Side-chain swaps in a minibinder against a glycosyl hydrolase domain

The target is a glycosyl hydrolases family 38 C-terminal domain from environmental samples.

Target sequence: MRHHGVGELLGAVKAPEDGEGLVVRVFEAYNSSGVGTLKAPFRVAEAVSLDILEEEVVPRQIEVNDNTVRFSYRPREVITLLLRPSR

Starting binder sequence: SVELEEVLPHLLIFESNGIYYPLVSVFVRYKGKDYDFPINFPPSDKEFSEKEKEEIIEEAIEIVKELLQ

Folding the sequences together gives this model.
């Protein structure tokens, strides 16, 4: 059996199920916690934490500054964020 | 040959503990359908320059075009 080691992070970017923006999914694949910073290619008007099915809001402390989204994560957490651009 | 209506790359950088993860996808519209192609790029222990980000985007687009040819 193969395991990817400490510090490995799995991520994906996709179109949202409906509406505009980008959905970013991040999975912490090793038992660690920390603070992550996500830099988008656009100014972020809003970052909304969602469940994995993108159906319900999951409350999360998220700091948004211009194109930067900052949040904490816990071991083996799956985080799904909808990023809405400013325009 | 493949006829593409739109090719739209997205690159976000996720940083944690001094490691930078390029999160890349290429959105393609073909015959009225939307497709997402996530492309894996290695993380770095250094920030990506603007030139390096442009190179990643260009490479991601070429990979998708090759896959669709």
């Amino acid at each position: 059996m193969r395991h990817h080691g400490v510090g490995e992070l799995l991520g994906a970017v996709k179109a949202p199920e409906d509406g505009e923006g980008l959905v970013v999914r991040v999975f912490e694949a090793y038992n660690s916690s920390g603070v992550g910073t996500l830099k988008a290619p656009f100014r972020v008007a809003e970052a909304v934490s969602l469940d994995i099915l993108e159906e319900e809001v999951v409350p999360r402390q998220i700091e948004v500054n211009d194109n930067t989204v900052r949040f904490s994560y816990r071991p083996r957490e799956v985080i799904t964020l909808l990023l809405r651009p400013s325009r | 040959s493949v006829e593409l209506e739109e090719v739209l790359p997205h690159l976000l950088i996720f940083e944690s503990n001094g490691i930078y993860y390029p999160l890349v996808s290429v959105f393609v519209r073909y015959k009225g359908k939307d497709y997402d192609f996530p492309i894996n790029f290695p993380p770095s222990d250094k920030e990506f320059s603007e030139k390096e980000k442009e190179e990643i985007i260009e490479e991601a687009i070429e990979i998708v075009k090759e896959l669709l040819q």

Every structure and effect described here comes from computational prediction, not from measurement.

Variant 1. The starting binder receives p.Ser16Thr and p.Pro38Gln. Ser16, on its first strand, hydrogen-bonds to the target's Tyr73 and Val35 backbone, while Pro38, on its third, has no stable contact. The pair is predicted to bind far better and becomes the running best. Thr16 keeps serine's contacts, Gln38 grazes target Gly11, and the binder shifts, bringing its His10 against target Pro41 and Phe42. Threonine favors strands and proline disrupts them, so either swap could be helping.

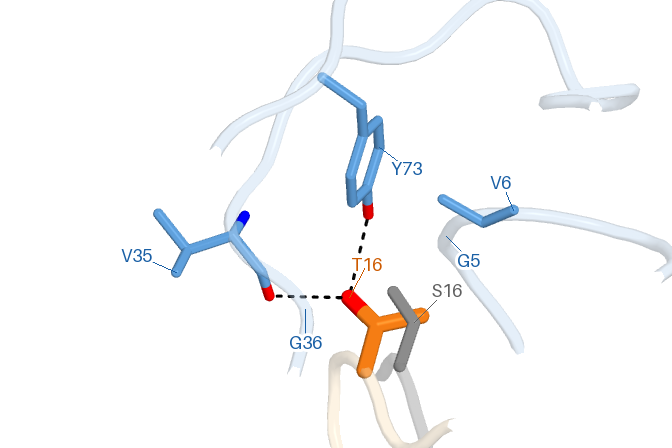
The p.Ser16Thr swap, with the old side chain gray, the new one orange, and target residues including Val35, Gly36 and Tyr73 blue. Throughout, dashed lines are the polar contacts of just the one model drawn; a bond that most other predictions lack is treated as absent in the text.

Variant 2. Next come p.Phe14Pro and p.Asn17Ser. The binder's first-strand Phe14 nestles among target residues including Val26, Leu38, Phe71 and Tyr73, and its loop residue Asn17 brushes that same tyrosine. Predicted binding is far worse, and both swaps are dropped. No reliable pose emerges. Proline removes the aromatic ring and probably distorts the strand, though its effect cannot be separated from the serine's.

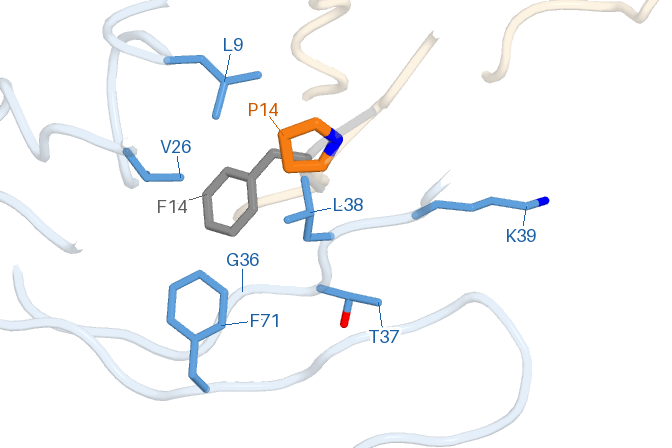
The p.Phe14Pro swap laid onto the earlier pose, near target Val26, Leu38 and Phe71.

Variant 3. The swap p.Ile13Leu alters a first-strand residue whose backbone hydrogen-bonds to that of target Lys39. This variant is predicted to bind worse, so isoleucine stays. The backbone bond survives, and binder Glu47 even gains a salt bridge to target Lys39, so the contacts do not explain the loss. Isoleucine, which branches close to the backbone, may hold the strand's shape better.

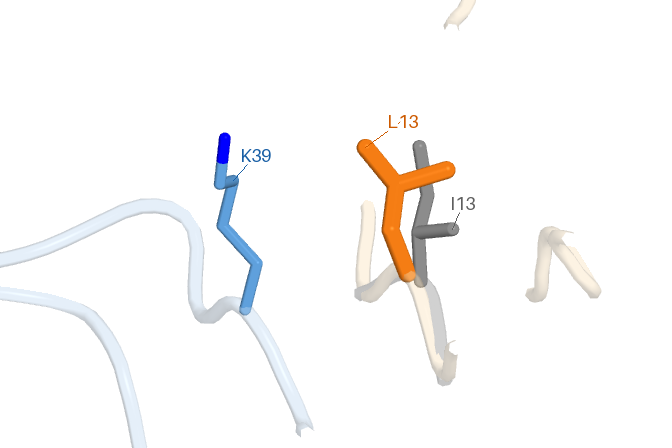
The p.Ile13Leu swap beside target Lys39.

Variant 4. On the binder's second strand, p.Tyr21Phe removes the hydroxyl from a ring that rests on target Val6. The result is predicted to bind far better and takes over as the running best. Phe21 lies against target Tyr30, and binder Leu23 now reaches target Val24. Without a polar group to accommodate, the ring may settle more easily against a nonpolar surface.

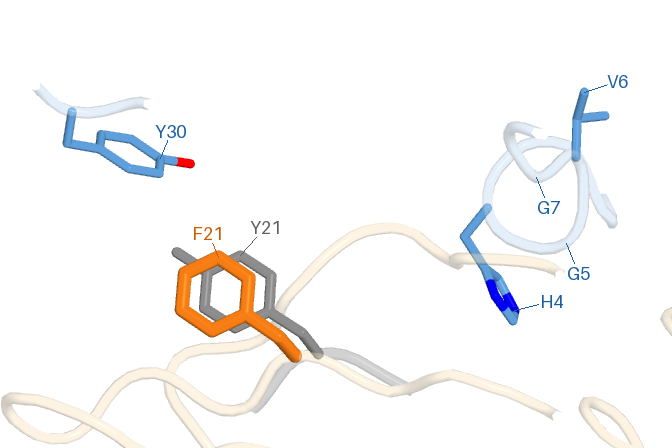
The p.Tyr21Phe swap with target residues including Val6, Gly7 and Tyr30.

Variant 5. The third strand takes p.Asp36Asn and p.Asn40Glu. Binder Asp36 skims the target loop from Gly11 to Pro16, and binder Asn40 skims target Val6 to Glu8. Together the swaps are predicted to make binding far worse, and neither is kept. Asn36 grazes target Val13 and Lys14, Glu40 grazes target Leu10, and a shifted pose takes binder Leu12 off target Val24 and Ala40. Moving the negative charge along the strand may unsettle the fit.

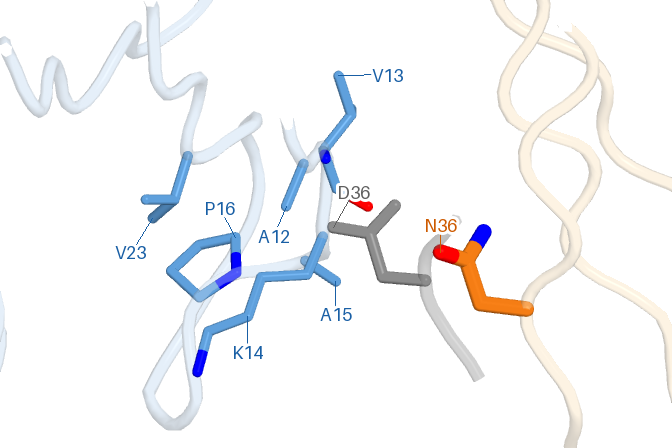
The p.Asp36Asn swap near target Val13, Lys14 and Ala15.

Variant 6. In the binder's helix, p.Leu67Ile changes a residue with no lasting target contact. Predicted binding is about the same, and the running best keeps leucine. Isoleucine makes no stable contact either, which probably explains why this conservative swap matters so little.

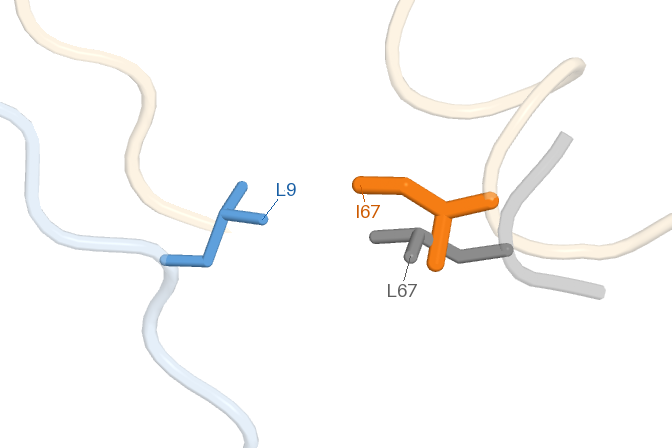
The p.Leu67Ile swap, shown with target Leu9.

Variant 7. With p.Phe14Ala, a methyl group replaces the binder side chain that contacts target Val26, Gly36, Thr37, Leu38, Phe71 and Tyr73. The variant is predicted to bind far worse and is discarded. It cannot be placed on the target with confidence. Because this swap comes alone, it suggests that the large ring anchors the binder in a hydrophobic patch that alanine cannot fill.

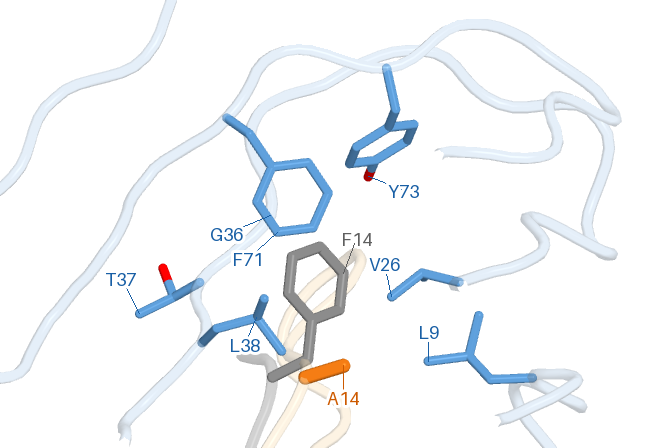
The p.Phe14Ala swap among target Val26, Leu38, Phe71 and Tyr73.

Variant 8. The swap p.Asn17Tyr enlarges a binder loop residue that only brushes target Tyr73. It leaves predicted binding essentially unchanged and is not carried forward. Tyr17 hydrogen-bonds to the backbone of target Ser33 and leans on target Gly34, while binder Gln38 stops packing against target Arg25. The gains and the loss may cancel, or contacts at this edge may be worth little.

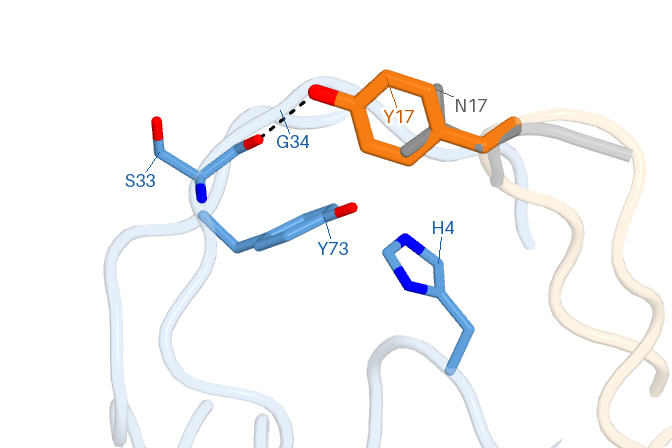
The p.Asn17Tyr swap near target Ser33, Gly34 and Tyr73.

Variant 9. On the first strand, p.Leu12Asp replaces a binder side chain seated against target Leu22, Val24, Leu38 and Ala40. The prediction is for far worse binding, so leucine remains. No dependable pose is found. A likely reason is the cost of stripping water from a carboxylate and burying it among side chains that offer no polar partner.

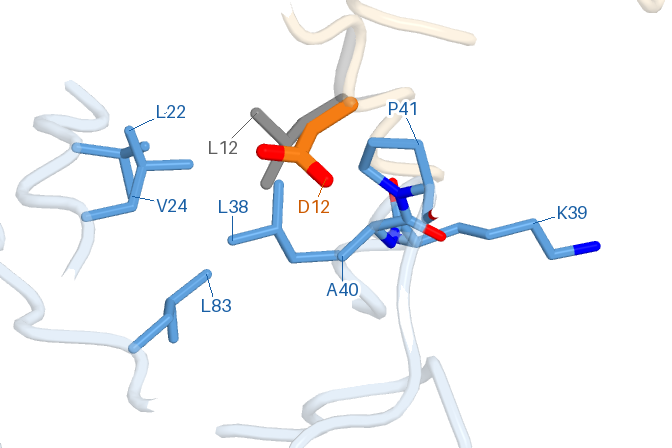
The p.Leu12Asp swap laid onto the earlier pose, facing target Leu22, Val24, Leu38 and Ala40.

Variant 10. Here p.Phe41Ser on the third strand accompanies p.Glu59Trp in the helix. Neither original residue touches the target consistently. This combination is predicted to bind far worse and is set aside. The new residues also lack stable contacts, yet the pose moves: binder His10 leaves target Pro41 and Phe42, and binder Leu12 leaves target Val24. Either swap might act indirectly by altering the binder's own packing.

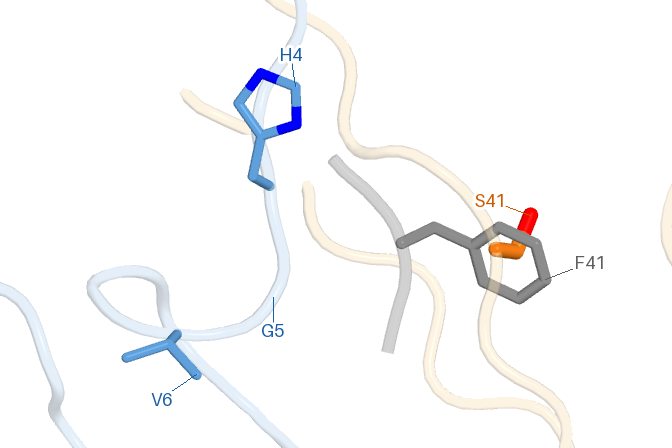
The p.Phe41Ser swap, shown with target His4, Gly5 and Val6.

Variant 11. The swap p.Gln38Gly removes the side chain of a third-strand residue that, in the running best, lies against target Arg25 and hydrogen-bonds to its backbone. Binding is predicted to be far worse, and glutamine is retained. Gly38 merely grazes target Val13. As the pose shifts, binder Leu12 loses target Val24, and binder Phe14 loses target Val26 and Tyr73. Glutamine seems to help position the binder, and glycine may also loosen the strand.

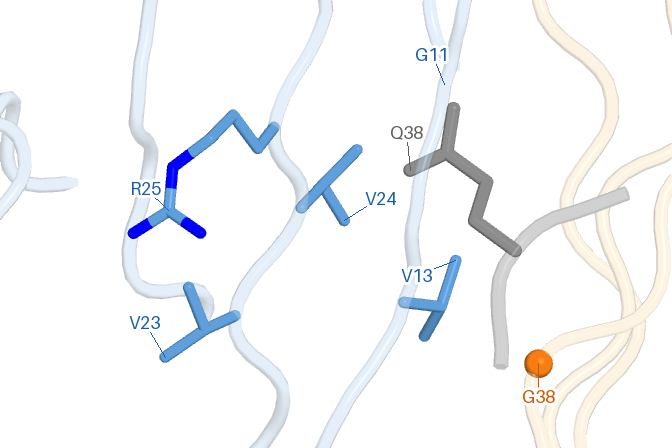
The p.Gln38Gly swap near target Val13, Val24 and Arg25.

Variant 12. This variant combines p.Ile13Ala and p.Asn17Pro. Binder Ile13 pairs with the backbone of target Lys39, and binder Asn17 lightly touches target Tyr73. It is predicted to bind far worse, leaving the running best in place. With no trustworthy pose, the cause is uncertain: alanine may weaken the strand, proline may strain the following loop, or both.

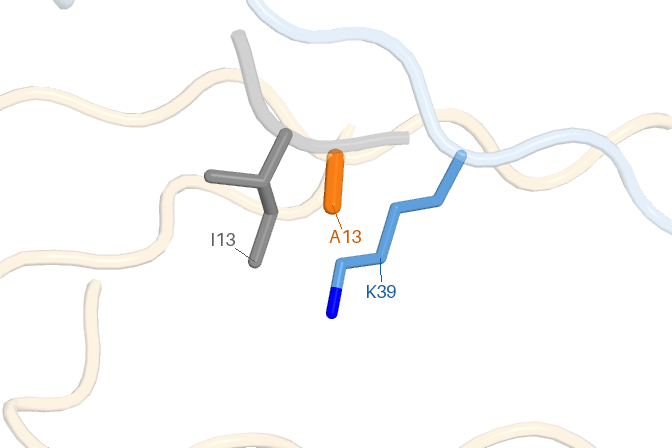
The p.Ile13Ala swap beside target Lys39.

Variant 13. Neighbors on the first strand change through p.Leu11Pro and p.Leu12Arg. Binder Leu11 skims target Lys39 to Pro41, while binder Leu12 occupies the hydrophobic patch around target Val24. The pair is predicted to bind far worse and is rejected. The binder adopts a different pose in which neither new residue holds a target contact. Proline could disrupt strand pairing, and arginine, like aspartate earlier, brings charge to a nonpolar site.

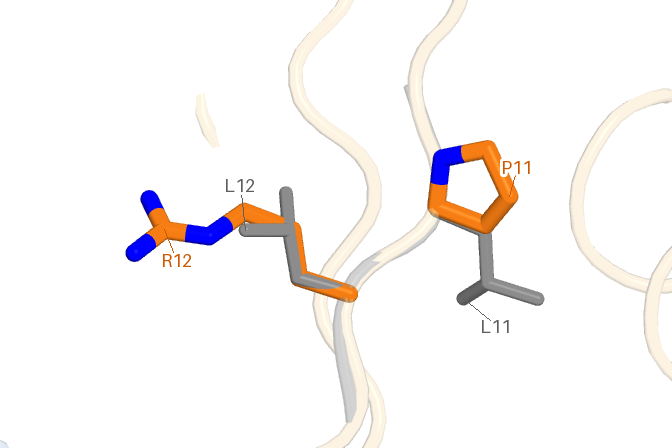
The p.Leu12Arg and p.Leu11Pro swaps, with the old binder laid onto the new pose and no target residue close enough to draw.

Variant 14. The swaps are p.Glu15Asp and p.Phe41Ile. Binder Glu15 hydrogen-bonds backbone to backbone with target Thr37, whereas binder Phe41 has no regular target partner. Far worse binding is predicted, and neither swap survives. The pose is too uncertain to show contacts. Aspartate suits strands less well than glutamate, and losing the ring might disturb the binder's fold, but neither effect is isolated.

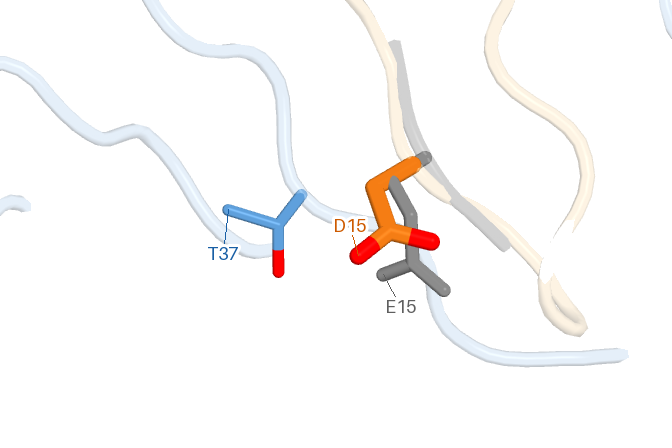
The p.Glu15Asp swap laid onto the earlier pose, beside target Thr37.

Variant 15. On the second strand, p.Phe21Ile replaces the binder ring that meets target Tyr30. The variant is predicted to bind worse, so phenylalanine stays. Ile21 scarcely reaches that tyrosine. In the shifted pose, binder Ile19 takes up the contact, but binder Thr16 loses its bond to target Val35 and binder Leu23 leaves target Val24. Flat aromatic shape may therefore matter here as well as hydrophobicity.

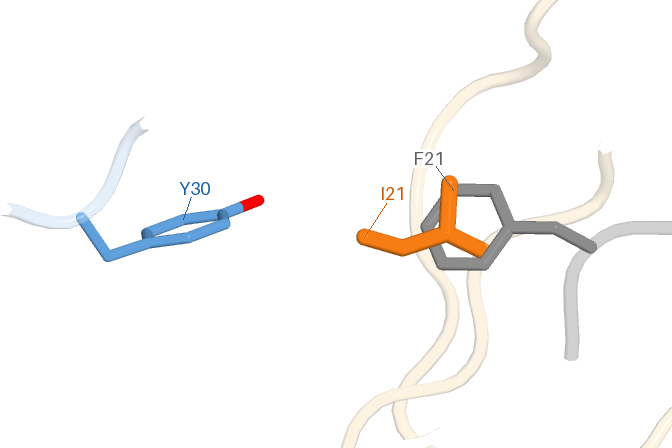
The p.Phe21Ile swap beside target Tyr30.

Variant 16. On the third strand, p.Phe37Asp replaces a binder ring that grazes target Ala12 and Val13. This design is predicted to bind better and becomes the running best. Asp37 has no stable target contact. The pose shifts, and binder Gln38 stops packing against target Arg25 while still bonding to its backbone. These contacts offer no clear explanation for the gain.

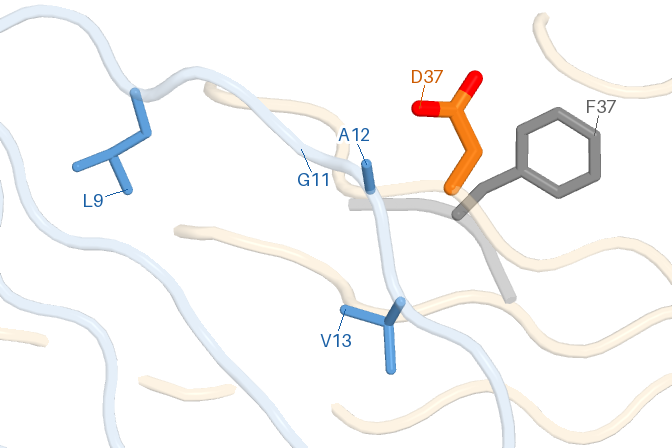
The p.Phe37Asp swap near target Leu9, Gly11, Ala12 and Val13.

Variant 17. The binder receives p.Leu23Ser and p.Asp36Ser. Its second-strand Leu23 rests on target Val24, and its Asp36 now lies against target Lys14 and hydrogen-bonds to the backbone of target Ala15. The pair is predicted to bind worse and is not adopted. Ser23 contacts target Leu9 instead, and Ser36 only brushes target Val13. The binder shifts, its Leu12 losing target Val24 and its Gln38 losing the bond to target Arg25. Either serine may be too small to preserve the fit.

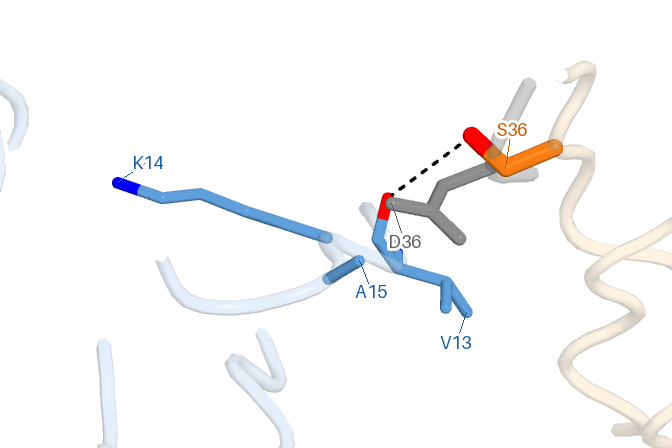
The p.Asp36Ser swap near target Val13, Lys14 and Ala15.

The best design overall is variant 16, which carries p.Ser16Thr, p.Tyr21Phe, p.Phe37Asp and p.Pro38Gln. It is predicted to bind far better than the starting binder, with a confidently modelled interface.

Final binder sequence: SVELEEVLPHLLIFETNGIYFPLVSVFVRYKGKDYDDQINFPPSDKEFSEKEKEEIIEEAIEIVKELLQ

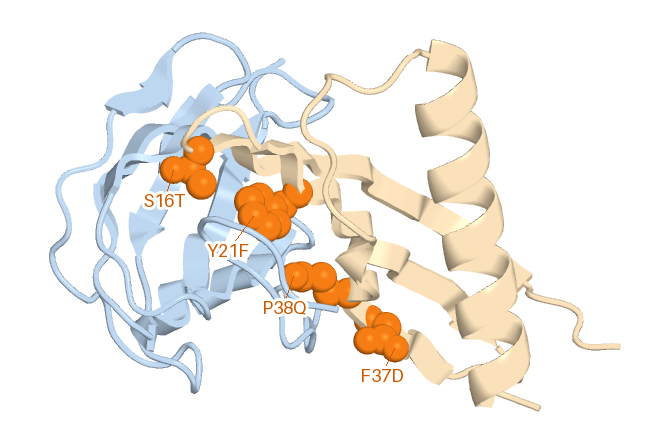
The whole final complex, with the target pale blue, the binder pale orange, and side chains that differ from the start as orange spheres.

For this target, the predictions favor a binder strand that pairs with a target strand and sets hydrophobic side chains beside it. The backbones of binder Ile13 and Glu15 bond to target Lys39 and Thr37, and isoleucine is preferred over leucine at binder position 13. Binder position 12 calls for a nonpolar side chain such as leucine against target Val24, Leu38 and Ala40. Binder position 14 calls for a large ring against target Val26, Leu38, Phe71 and Tyr73. At the strand's ends, binder His10 covers target Leu22, Pro41 and Phe42, and the small, polar Thr16 bonds to target Val35 and Tyr73.

On the binder's other strands, the predictions favor phenylalanine over tyrosine or isoleucine at position 21, although its contact with target Tyr30 is not among the final design's steady ones. They also favor glutamine at 38, which reaches the backbone of target Arg25, and aspartate over phenylalanine at 37, for unclear reasons. Binder Leu23, Asp36, Asn40 and Phe41 appear worth keeping, though the evidence comes only from paired swaps.

The changes to avoid are charge at binder position 12, a small side chain at 14, glycine at 38, and probably proline in or beside the pairing strand. An extra hydrogen bond or salt bridge does not guarantee better predicted binding, whereas every variant whose shifted pose pulls binder Leu12 off target Val24 is predicted to bind worse.